The most distinctive residue at this site is a loop cysteine, set between an aspartate and a glycine on a surface rich in prolines and acidic side chains. It belongs to the target, a ferredoxin from Actinomycetes, and the binder is a helical minibinder of 89 residues.

Target sequence: MTYVIAEPCIDVLDRACVEECPVDCIYEGGRALYIHPDECVDCGACEPVCPVEAIFYEDDLPERWSVFTDDNARFFAEPLPGAAAPLGSPGGAAKVGRLAVDTPLVAGHPRPTTLTGEGT

Starting binder: NKIKRFYRFYYLDKKNIKRNLDYAEESPELKRILEEMDEVLEDFYYFLKNSSDIEELEEYYEEVMELRKNYLRRAVRIIERIRRRRRRQ

Modelled complex:
């Protein structure tokens, strides 16, 4: 089991959760933060500190955001834009820093100034 | 509203401690750590209910967060060991 960062984090990136993670498994992309599902130890330290309430225990994740379980994992398991290989498991976000890229799901998410994301 | 965020912190952190009590069945040391953290949260909750001074509440919250960081570091080492053992089974 793991914790999952869902849609409310997109374009917010408060980072309070990064400060609280005792294993440093919360990584910064471009528009969102991502929890490494294998580095996470289910301590829950990150969840209560998020000001936009974007973080959930995997079993508590609202159905409308169920895609984010796999999306957080994809950030590490699949090559990100511009990379030849997946990020994998670095063993701490501080070793990597801000990556400034996102998964396809997050990168495709409508921006706040867009009237609609459905093809207008 | 900072007050609502302090209450949310309390309730979610209590929930997380309760979930981690499953691991505590395998470790008396982890149980003690979680019980100590629970006491810290209960003291914070009492203070939260009885104070309207935002600056005082923020100061106490920061003290709780420092204690919490220390308890989490200790607890996580035990949880990691338990999780590795369970995967091998």
């Amino acid at each position: 089991m793991t914790y999952v960062i869902a849609e409310p984090c997109i374009d917010v990136l408060d980072r309070a959760c990064v400060e609280e993670c005792p294993v440093d498994c919360i990584y910064e992309g471009g528009r969102a933060l991502y929890i490494h599902p294998d580095e996470c130890v289910d301590c829950g330290a990150c969840e209560p500190v998020c000001p936009v309430e974007a973080i959930f225990y995997e079993d508590d994740l609202p159905e409308r955001w169920s895609v984010f379980t796999d999306d957080n994992a994809r950030f590490f398991a699949e090559p990100l834009p511009g990379a030849a290989a997946p990020l994998g498991s670095p063993g701490g976000a501080a070793k990597v820093g801000r990556l400034a890229v996102d998964t396809p799901l997050v990168a495709g998410h409508p921006r706040p100034t867009t009237l609609t994301g459905e093809g207008t | 509203n900072k007050i609502k965020r302090f209450y949310r912190f309390y309730y979610l952190d209590k929930k997380n401690i309760k979930r981690n009590l499953d691991y505590a069945e395998e470790s008396p040391e982890l149980k003690r750590i979680l019980e100590e953290m629970d006491e810290v949260l209960e003291d914070f909750y009492y203070f939260l209910k009885n104070s309207s001074d935002i600056e005082e509440l923020e100061e106490y919250y920061e003290e709780v967060m420092e204690l919490r960081k220390n308890y989490l570091r200790r607890a996580v080492r035990i949880i990691e060991r338990i999780r590795r053992r369970r995967r091998r089974q």

All structures and effects described here come from computation, and none has been checked by experiment.

That cysteine is the target's Cys43. Binder helix 1 runs past it and reaches the target's Tyr3, Pro48, Glu53 and Asp60, while helix 3 covers the target's Glu20, Pro22, Val41 and Ala45. Each mutant is made from the best design so far and compared with it, beginning with the starting binder.

L12I with N20Y is expected to reduce affinity sharply. In helix 1, Leu12 rests against the target's Glu47 and Pro48, and Asn20 hydrogen-bonds to the backbone of the target's Cys43. The mutant has no reliable modelled placement. A bulky tyrosine may crowd the loop, or the branching of isoleucine may fit poorly, but the two cannot be separated.

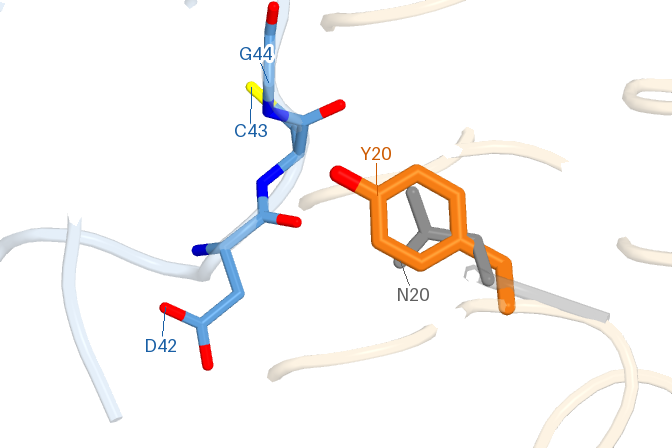
N20Y overlaid on the earlier pose near Asp42, Cys43 and Gly44, with the old side chain gray, the new one orange and target residues blue. The close-ups each come from a single predicted structure, whose polar contacts are dashed; the description keeps to bonds found in a majority of the models.

Pairing R8F with E80D is also expected to cause a large drop in affinity. Binder Arg8 forms a salt bridge with the target's Glu53 and hydrogen-bonds to the backbone at Pro48 and Cys50, while Glu80 in helix 3 leans on the target's Val41. No dependable complex emerges. Phenylalanine cannot supply arginine's polar bonds, a plausible cause, though the shorter aspartate may contribute.

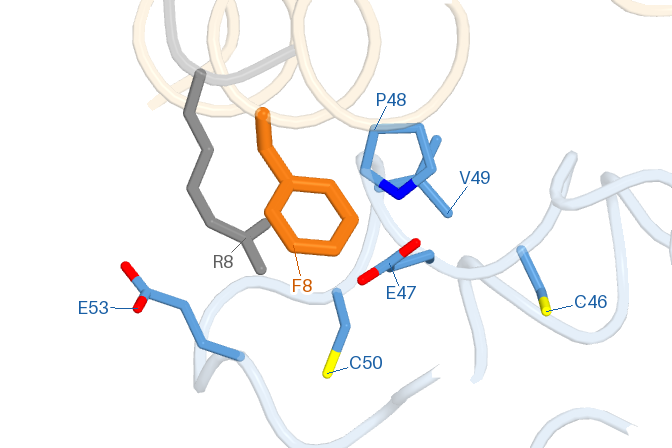
R8F superimposed on the earlier pose, beside the target's Cys46 to Cys50 and Glu53.

With L12Y and K15R, affinity is expected to fall. Binder Tyr12 keeps leucine's contacts and adds a hydrogen bond to the target's Glu53. Binder Arg15 pairs with the target's Glu47, where lysine paired with Asp60, and Arg8 loses its bond to the target's Pro48 backbone. The new bonds may simply come at the expense of better ones.

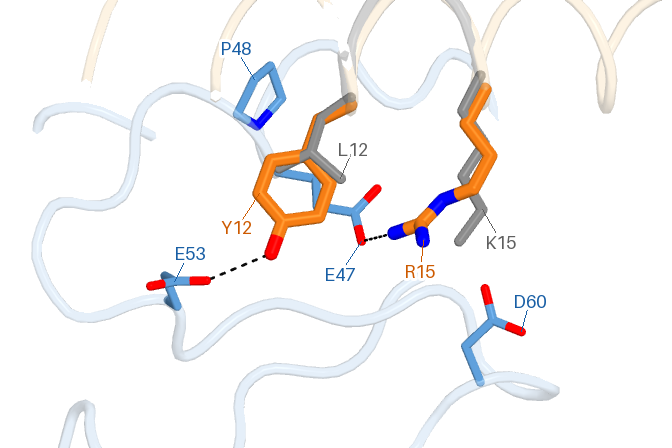
L12Y and K15R with the target's Glu47, Pro48, Glu53 and Asp60.

D13E is expected to leave affinity about the same. Asp13 in helix 1 only grazes the target's Pro48, and the longer glutamate settles against it. Binder Val76 gains contact with the target's Cys43, but Asn20 loses its bond there and Met65 leaves the target's Glu20. Gains and losses seem to cancel, and the swap is not kept.

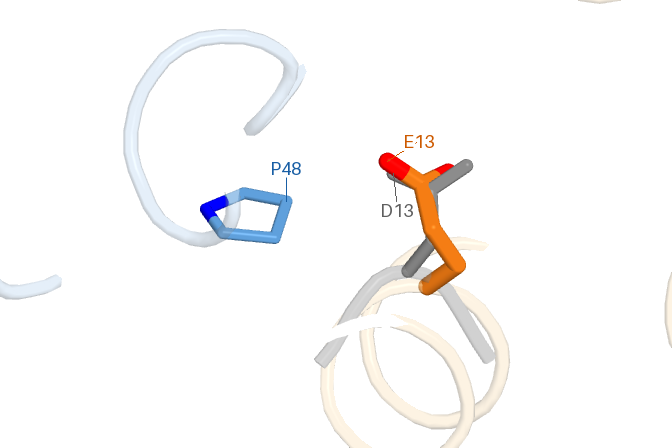
D13E next to the target's Pro48.

Lower affinity is expected from M65H. Met65 in helix 3 lies against the target's Glu20, and histidine does likewise while adding a hydrogen bond. Binder Arg8 gains a bond to the target's Glu47 backbone, but Asn20 loses its bond to Cys43. The contacts give no clear explanation, although flexible methionine may fit more easily than a rigid ring.

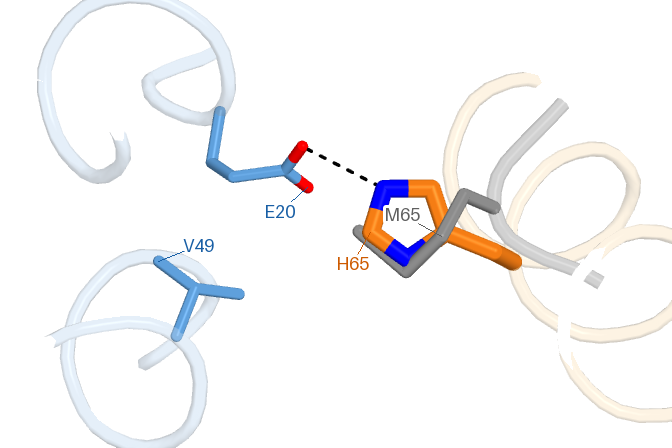
M65H with the target's Glu20 and Val49.

R19Q, too, is expected to reduce affinity. From helix 1, Arg19 hydrogen-bonds to the target's Tyr3, lies against Tyr57 and forms a salt bridge with Asp60. The glutamine mutant cannot be placed with confidence. Since this is a lone swap, it suggests that arginine's reach and charge matter at this patch of aromatic rings and acid.

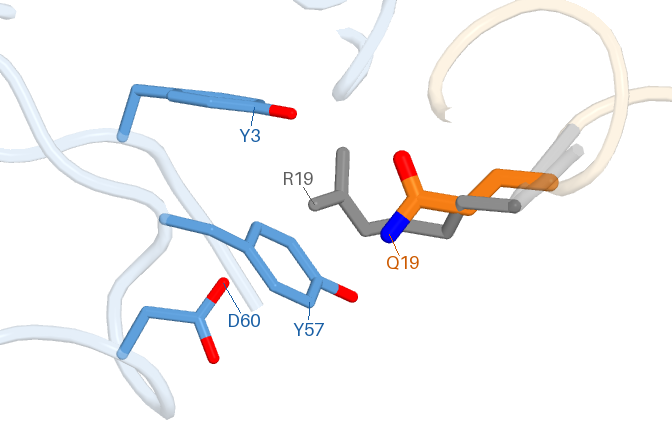
R19Q with the target's Tyr3, Tyr57 and Asp60.

Combining N16L, Y23N and V76M is expected to reduce affinity greatly. In helix 1, Asn16 hydrogen-bonds to the target's Tyr3 and Gly44 backbone, and Tyr23 brushes the target's Asp42. Val76 in helix 3 sits on the target's Pro22 and Val41. The mutant's position is uncertain, so any of these swaps could be responsible, though leucine plainly lacks asparagine's bonding groups.

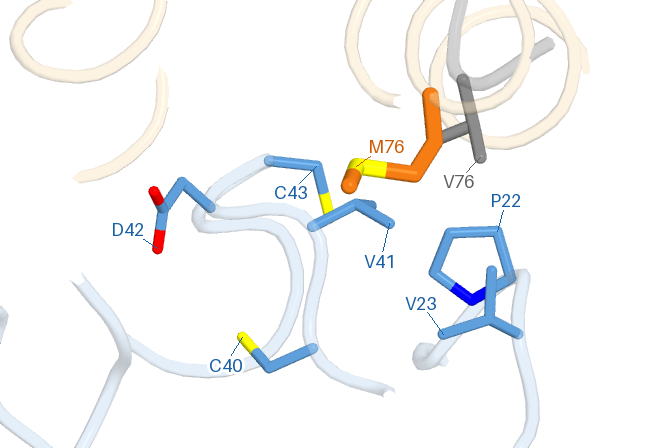
V76M overlaid on the earlier pose, among the target's Pro22, Val23 and Cys40 to Cys43.

For N16F with R68M, a steep loss of affinity is expected. Besides replacing binder Asn16, this removes Arg68 from helix 3, where it pairs with the target's Glu20 and hydrogen-bonds to the Ala45 backbone. Again there is no trustworthy complex. Both swaps put hydrophobic groups opposite polar partners, which probably costs bonds on both helices.

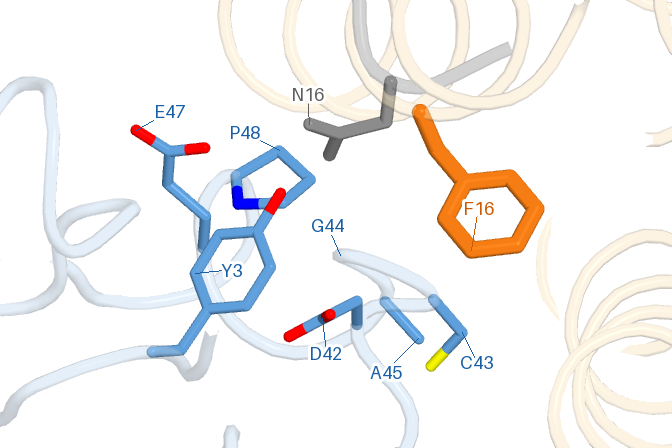
N16F superimposed on the earlier pose, near the target's Tyr3, Asp42 to Ala45, Glu47 and Pro48.

K15R, N16Y and V76I together are expected to lower affinity severely. The original residues touch the target's Asp60, its Tyr3 and Gly44, and its Pro22 and Val41, respectively, and the mutant finds no convincing placement. Leucine, phenylalanine and tyrosine at binder position 16 all accompany this result. The space against the target's Gly44 likely needs something small and polar, though no mutant tests that alone.

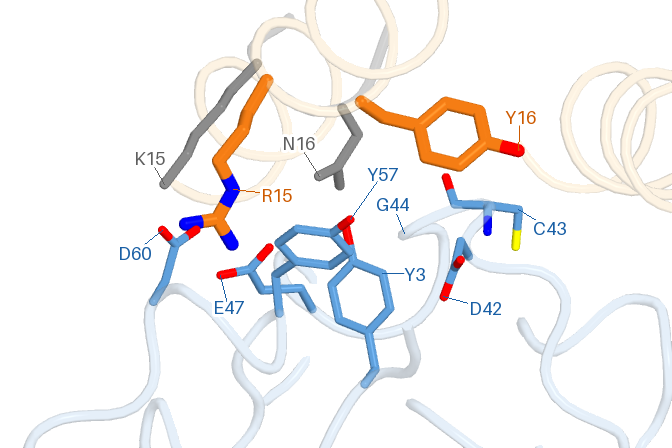
N16Y and K15R overlaid on the earlier pose, with target residues including Tyr3, Gly44, Glu47 and Asp60.

D13Y plus V76W is expected to reduce affinity. Binder Tyr13 merely skims the target's Cys43, and Trp76 meets the target's Val23 instead of Pro22 and Val41. Binder Asn16 shifts from the target's Gly44 to the Asp42 backbone, Asn20 lets go of Cys43, and Arg83 gains backbone bonds to the target's Met1 and Pro37. The large rings appear to push the binder out of register.

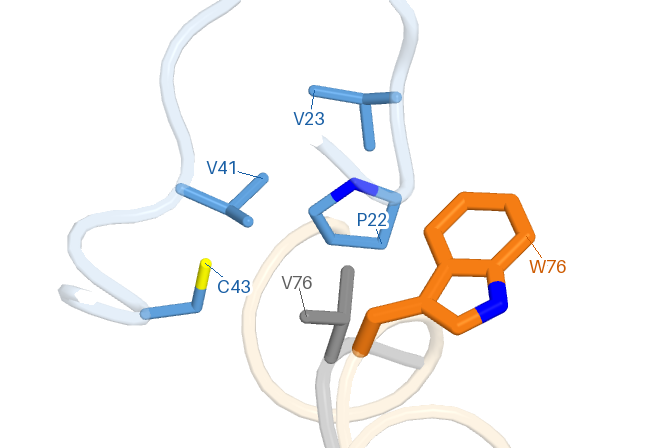
V76W with the target's Pro22, Val23, Val41 and Cys43.

Little change in affinity is expected from F9Y, N20L and E80M together. Tyr9 in helix 1 rests on the target's Pro48 as phenylalanine does. Binder Leu20 trades a hydrogen bond for packing against the target's Cys43, and Met80 makes only glancing contact with the target's Val23 and Val41. Asn20's bond thus seems dispensable in this combination, but none of the swaps is kept.

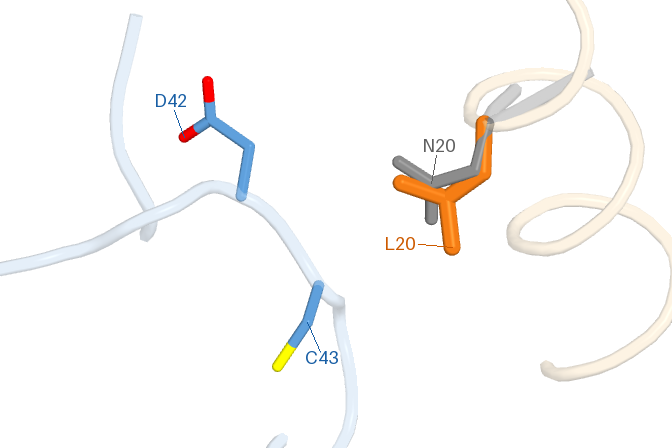
N20L beside the target's Asp42 and Cys43.

The combination of L12Y, Y61F and R83A is expected to weaken affinity. Binder Tyr12 again bonds to the target's Glu53 while Arg8 again loses the Pro48 backbone, hinting that the tyrosine disturbs its neighbor. In helix 3, Phe61 gives up a faint contact with the target's Val49. Ala83 forfeits arginine's hold on the target's Cys40 backbone, Val41 and Asp42, another likely cost.

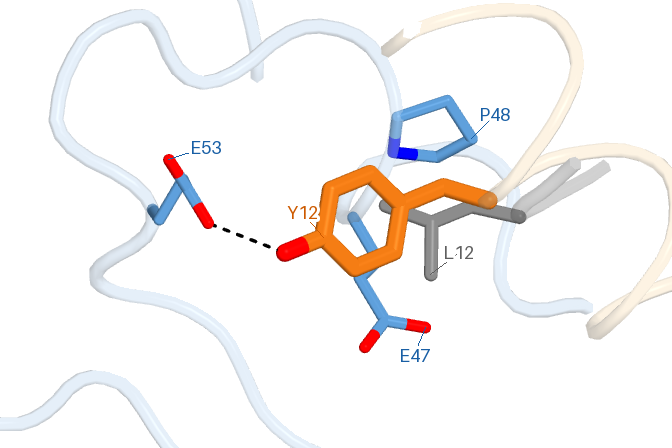
L12Y with the target's Glu47, Pro48 and Glu53.

Affinity is expected to decline with K15A, L72F and V76I. Binder Ala15 loses the salt bridge to the target's Asp60. In helix 3, Phe72 keeps leucine's contact with the target's Ala45, Ile76 keeps valine's contacts, and both reach the target's Cys43. Binder Arg8 and Asn20 each lose a backbone bond, however, so the added packing apparently fails to repay the polar losses.

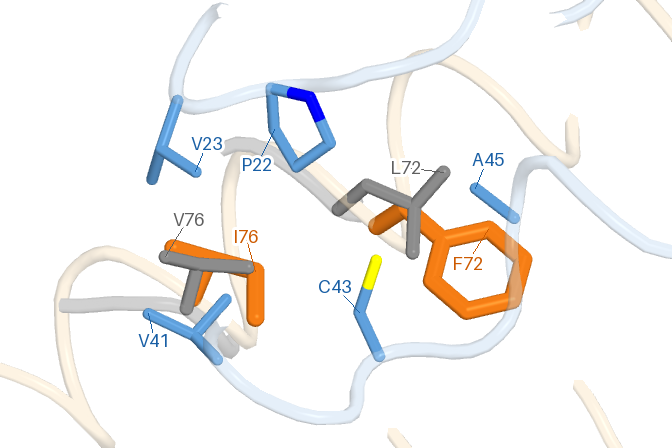
V76I and L72F with the target's Pro22, Val23, Val41, Cys43 and Ala45.

K69R is expected to enhance affinity. Lys69 in helix 3 has no lasting contact with the target, whereas arginine lies against the target's Glu20 and forms a salt bridge alongside binder Arg68. Its longer reach and broad charged tip probably make the difference. This mutant becomes the best design so far.

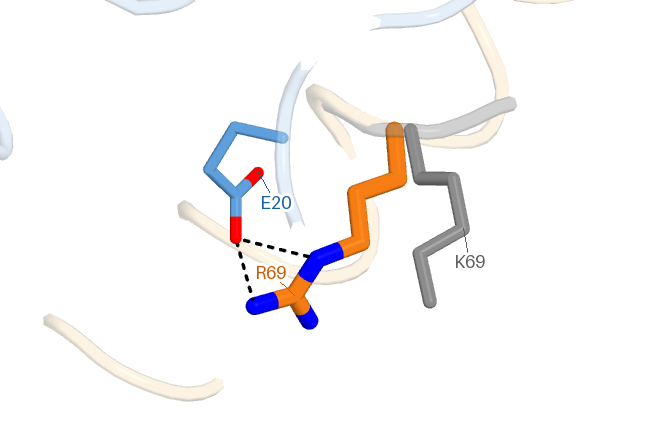
K69R beside the target's Glu20.

Adding V76A and R83K is expected to enhance affinity greatly. Binder Ala76 stays on the target's Pro22 but releases Val41. Lys83 preserves arginine's contacts with the target's Cys40, Val41 and Asp42 and now also packs against Asp42, while binder Tyr23 gains a hydrogen bond to that aspartate. Smaller side chains may let the binder sit closer to the loop, though neither swap can be credited alone. Both join K69R in the best design so far.

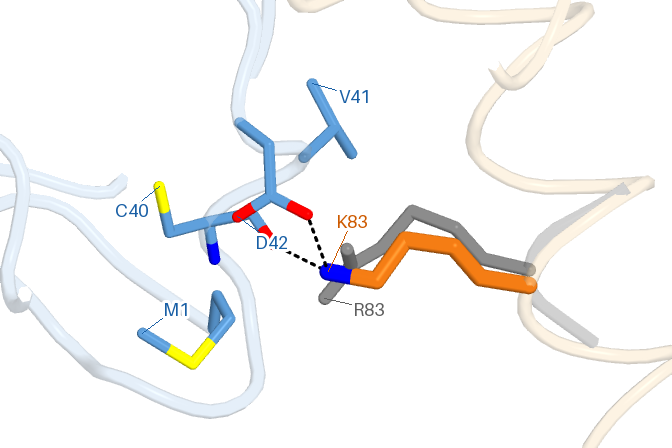
R83K with the target's Met1, Cys40, Val41 and Asp42.

On its own, F9Y is expected to reduce affinity. The ring still touches the target's Pro48, but binder Arg5 loses contact with the target's Pro51, and Asn16 loses its packing on Gly44 and a hydrogen bond to Glu47. The hydroxyl may nudge helix 1. The earlier neutral mutant containing F9Y had other swaps and a different background, which may have hidden this cost.

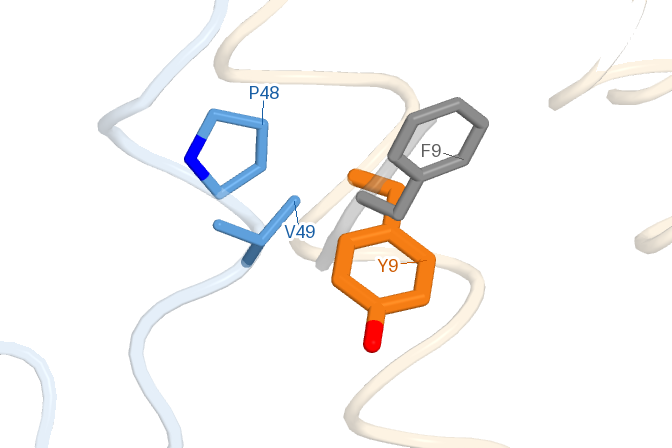
F9Y with the target's Pro48 and Val49.

A major loss of affinity is expected from K83F. Phenylalanine still lies against the target's Val41 and Asp42, and binder Leu72 gains contact with the target's Pro22, but the salt bridge to Asp42 and the bond to the Cys40 backbone disappear. This single swap argues that packing cannot replace a charged hydrogen-bond donor here.

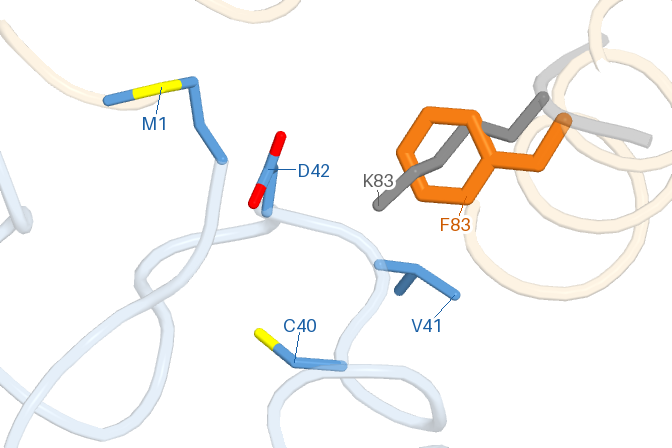
K83F with the target's Met1, Cys40, Val41 and Asp42.

E25K, N70Q and I79L together are expected to enhance affinity. Binder positions 25 and 70 stay clear of the target, while Leu79 in helix 3 keeps isoleucine's contact with the target's Val41 and extends to Cys43. Binder Phe9, Tyr23 and Leu72 gain packing on the target's Val49, Asp42 and Pro22, respectively. Leucine is the most direct explanation, but E25K may also help by adding positive charge opposite an acidic protein. All three swaps are kept.

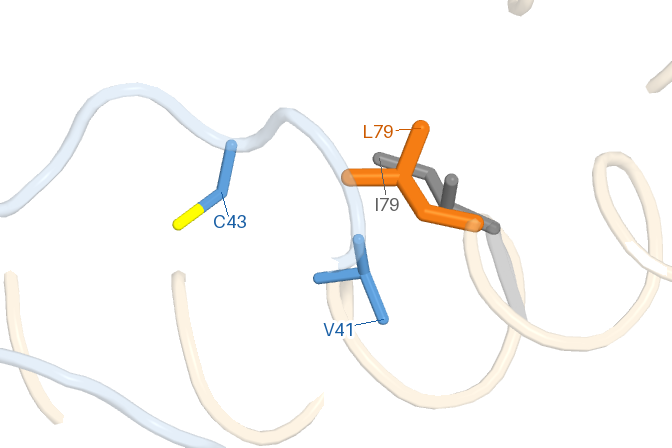
I79L with the target's Val41 and Cys43.

The best design overall carries E25K, K69R, N70Q, V76A, I79L and R83K. Its modelled interface is confident, and its affinity is expected to be much higher than that of the starting binder.

Final binder: NKIKRFYRFYYLDKKNIKRNLDYAKESPELKRILEEMDEVLEDFYYFLKNSSDIEELEEYYEEVMELRRQYLRRAARILERIKRRRRRQ

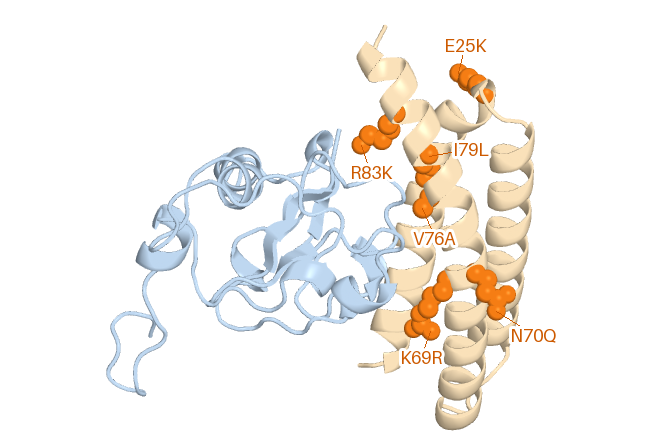
The whole final complex, with the target pale blue, the binder pale orange and side chains that differ from the start as orange spheres.

For this target, the predictions favor long, positive side chains facing its acids: binder Arg8 at Glu53, Lys15 and Arg19 at Asp60, Arg68 and Arg69 at Glu20, and Lys83 at Asp42. Single swaps support this most directly at positions 19, 69 and 83. Along the target's Asp42 to Gly44 backbone they favor compact polar residues, especially binder Asn16, with Tyr23 bonding to the Asp42 side chain. Binder position 20 appears more tolerant.

The favored hydrophobic contacts are modest in size: binder Phe9 and Leu12 over the target's Pro48, Met65 against Glu20, and Leu72, Ala76 and Leu79 across the surface formed by Pro22, Val41 and Cys43. The predictions disfavor removing the positive charges, putting tyrosine at binder position 9 or 12, and, on evidence from combined swaps, adding bulk at 16 or 76. An extra contact is a doubtful gain whenever existing bonds to the target's backbone are lost along with it.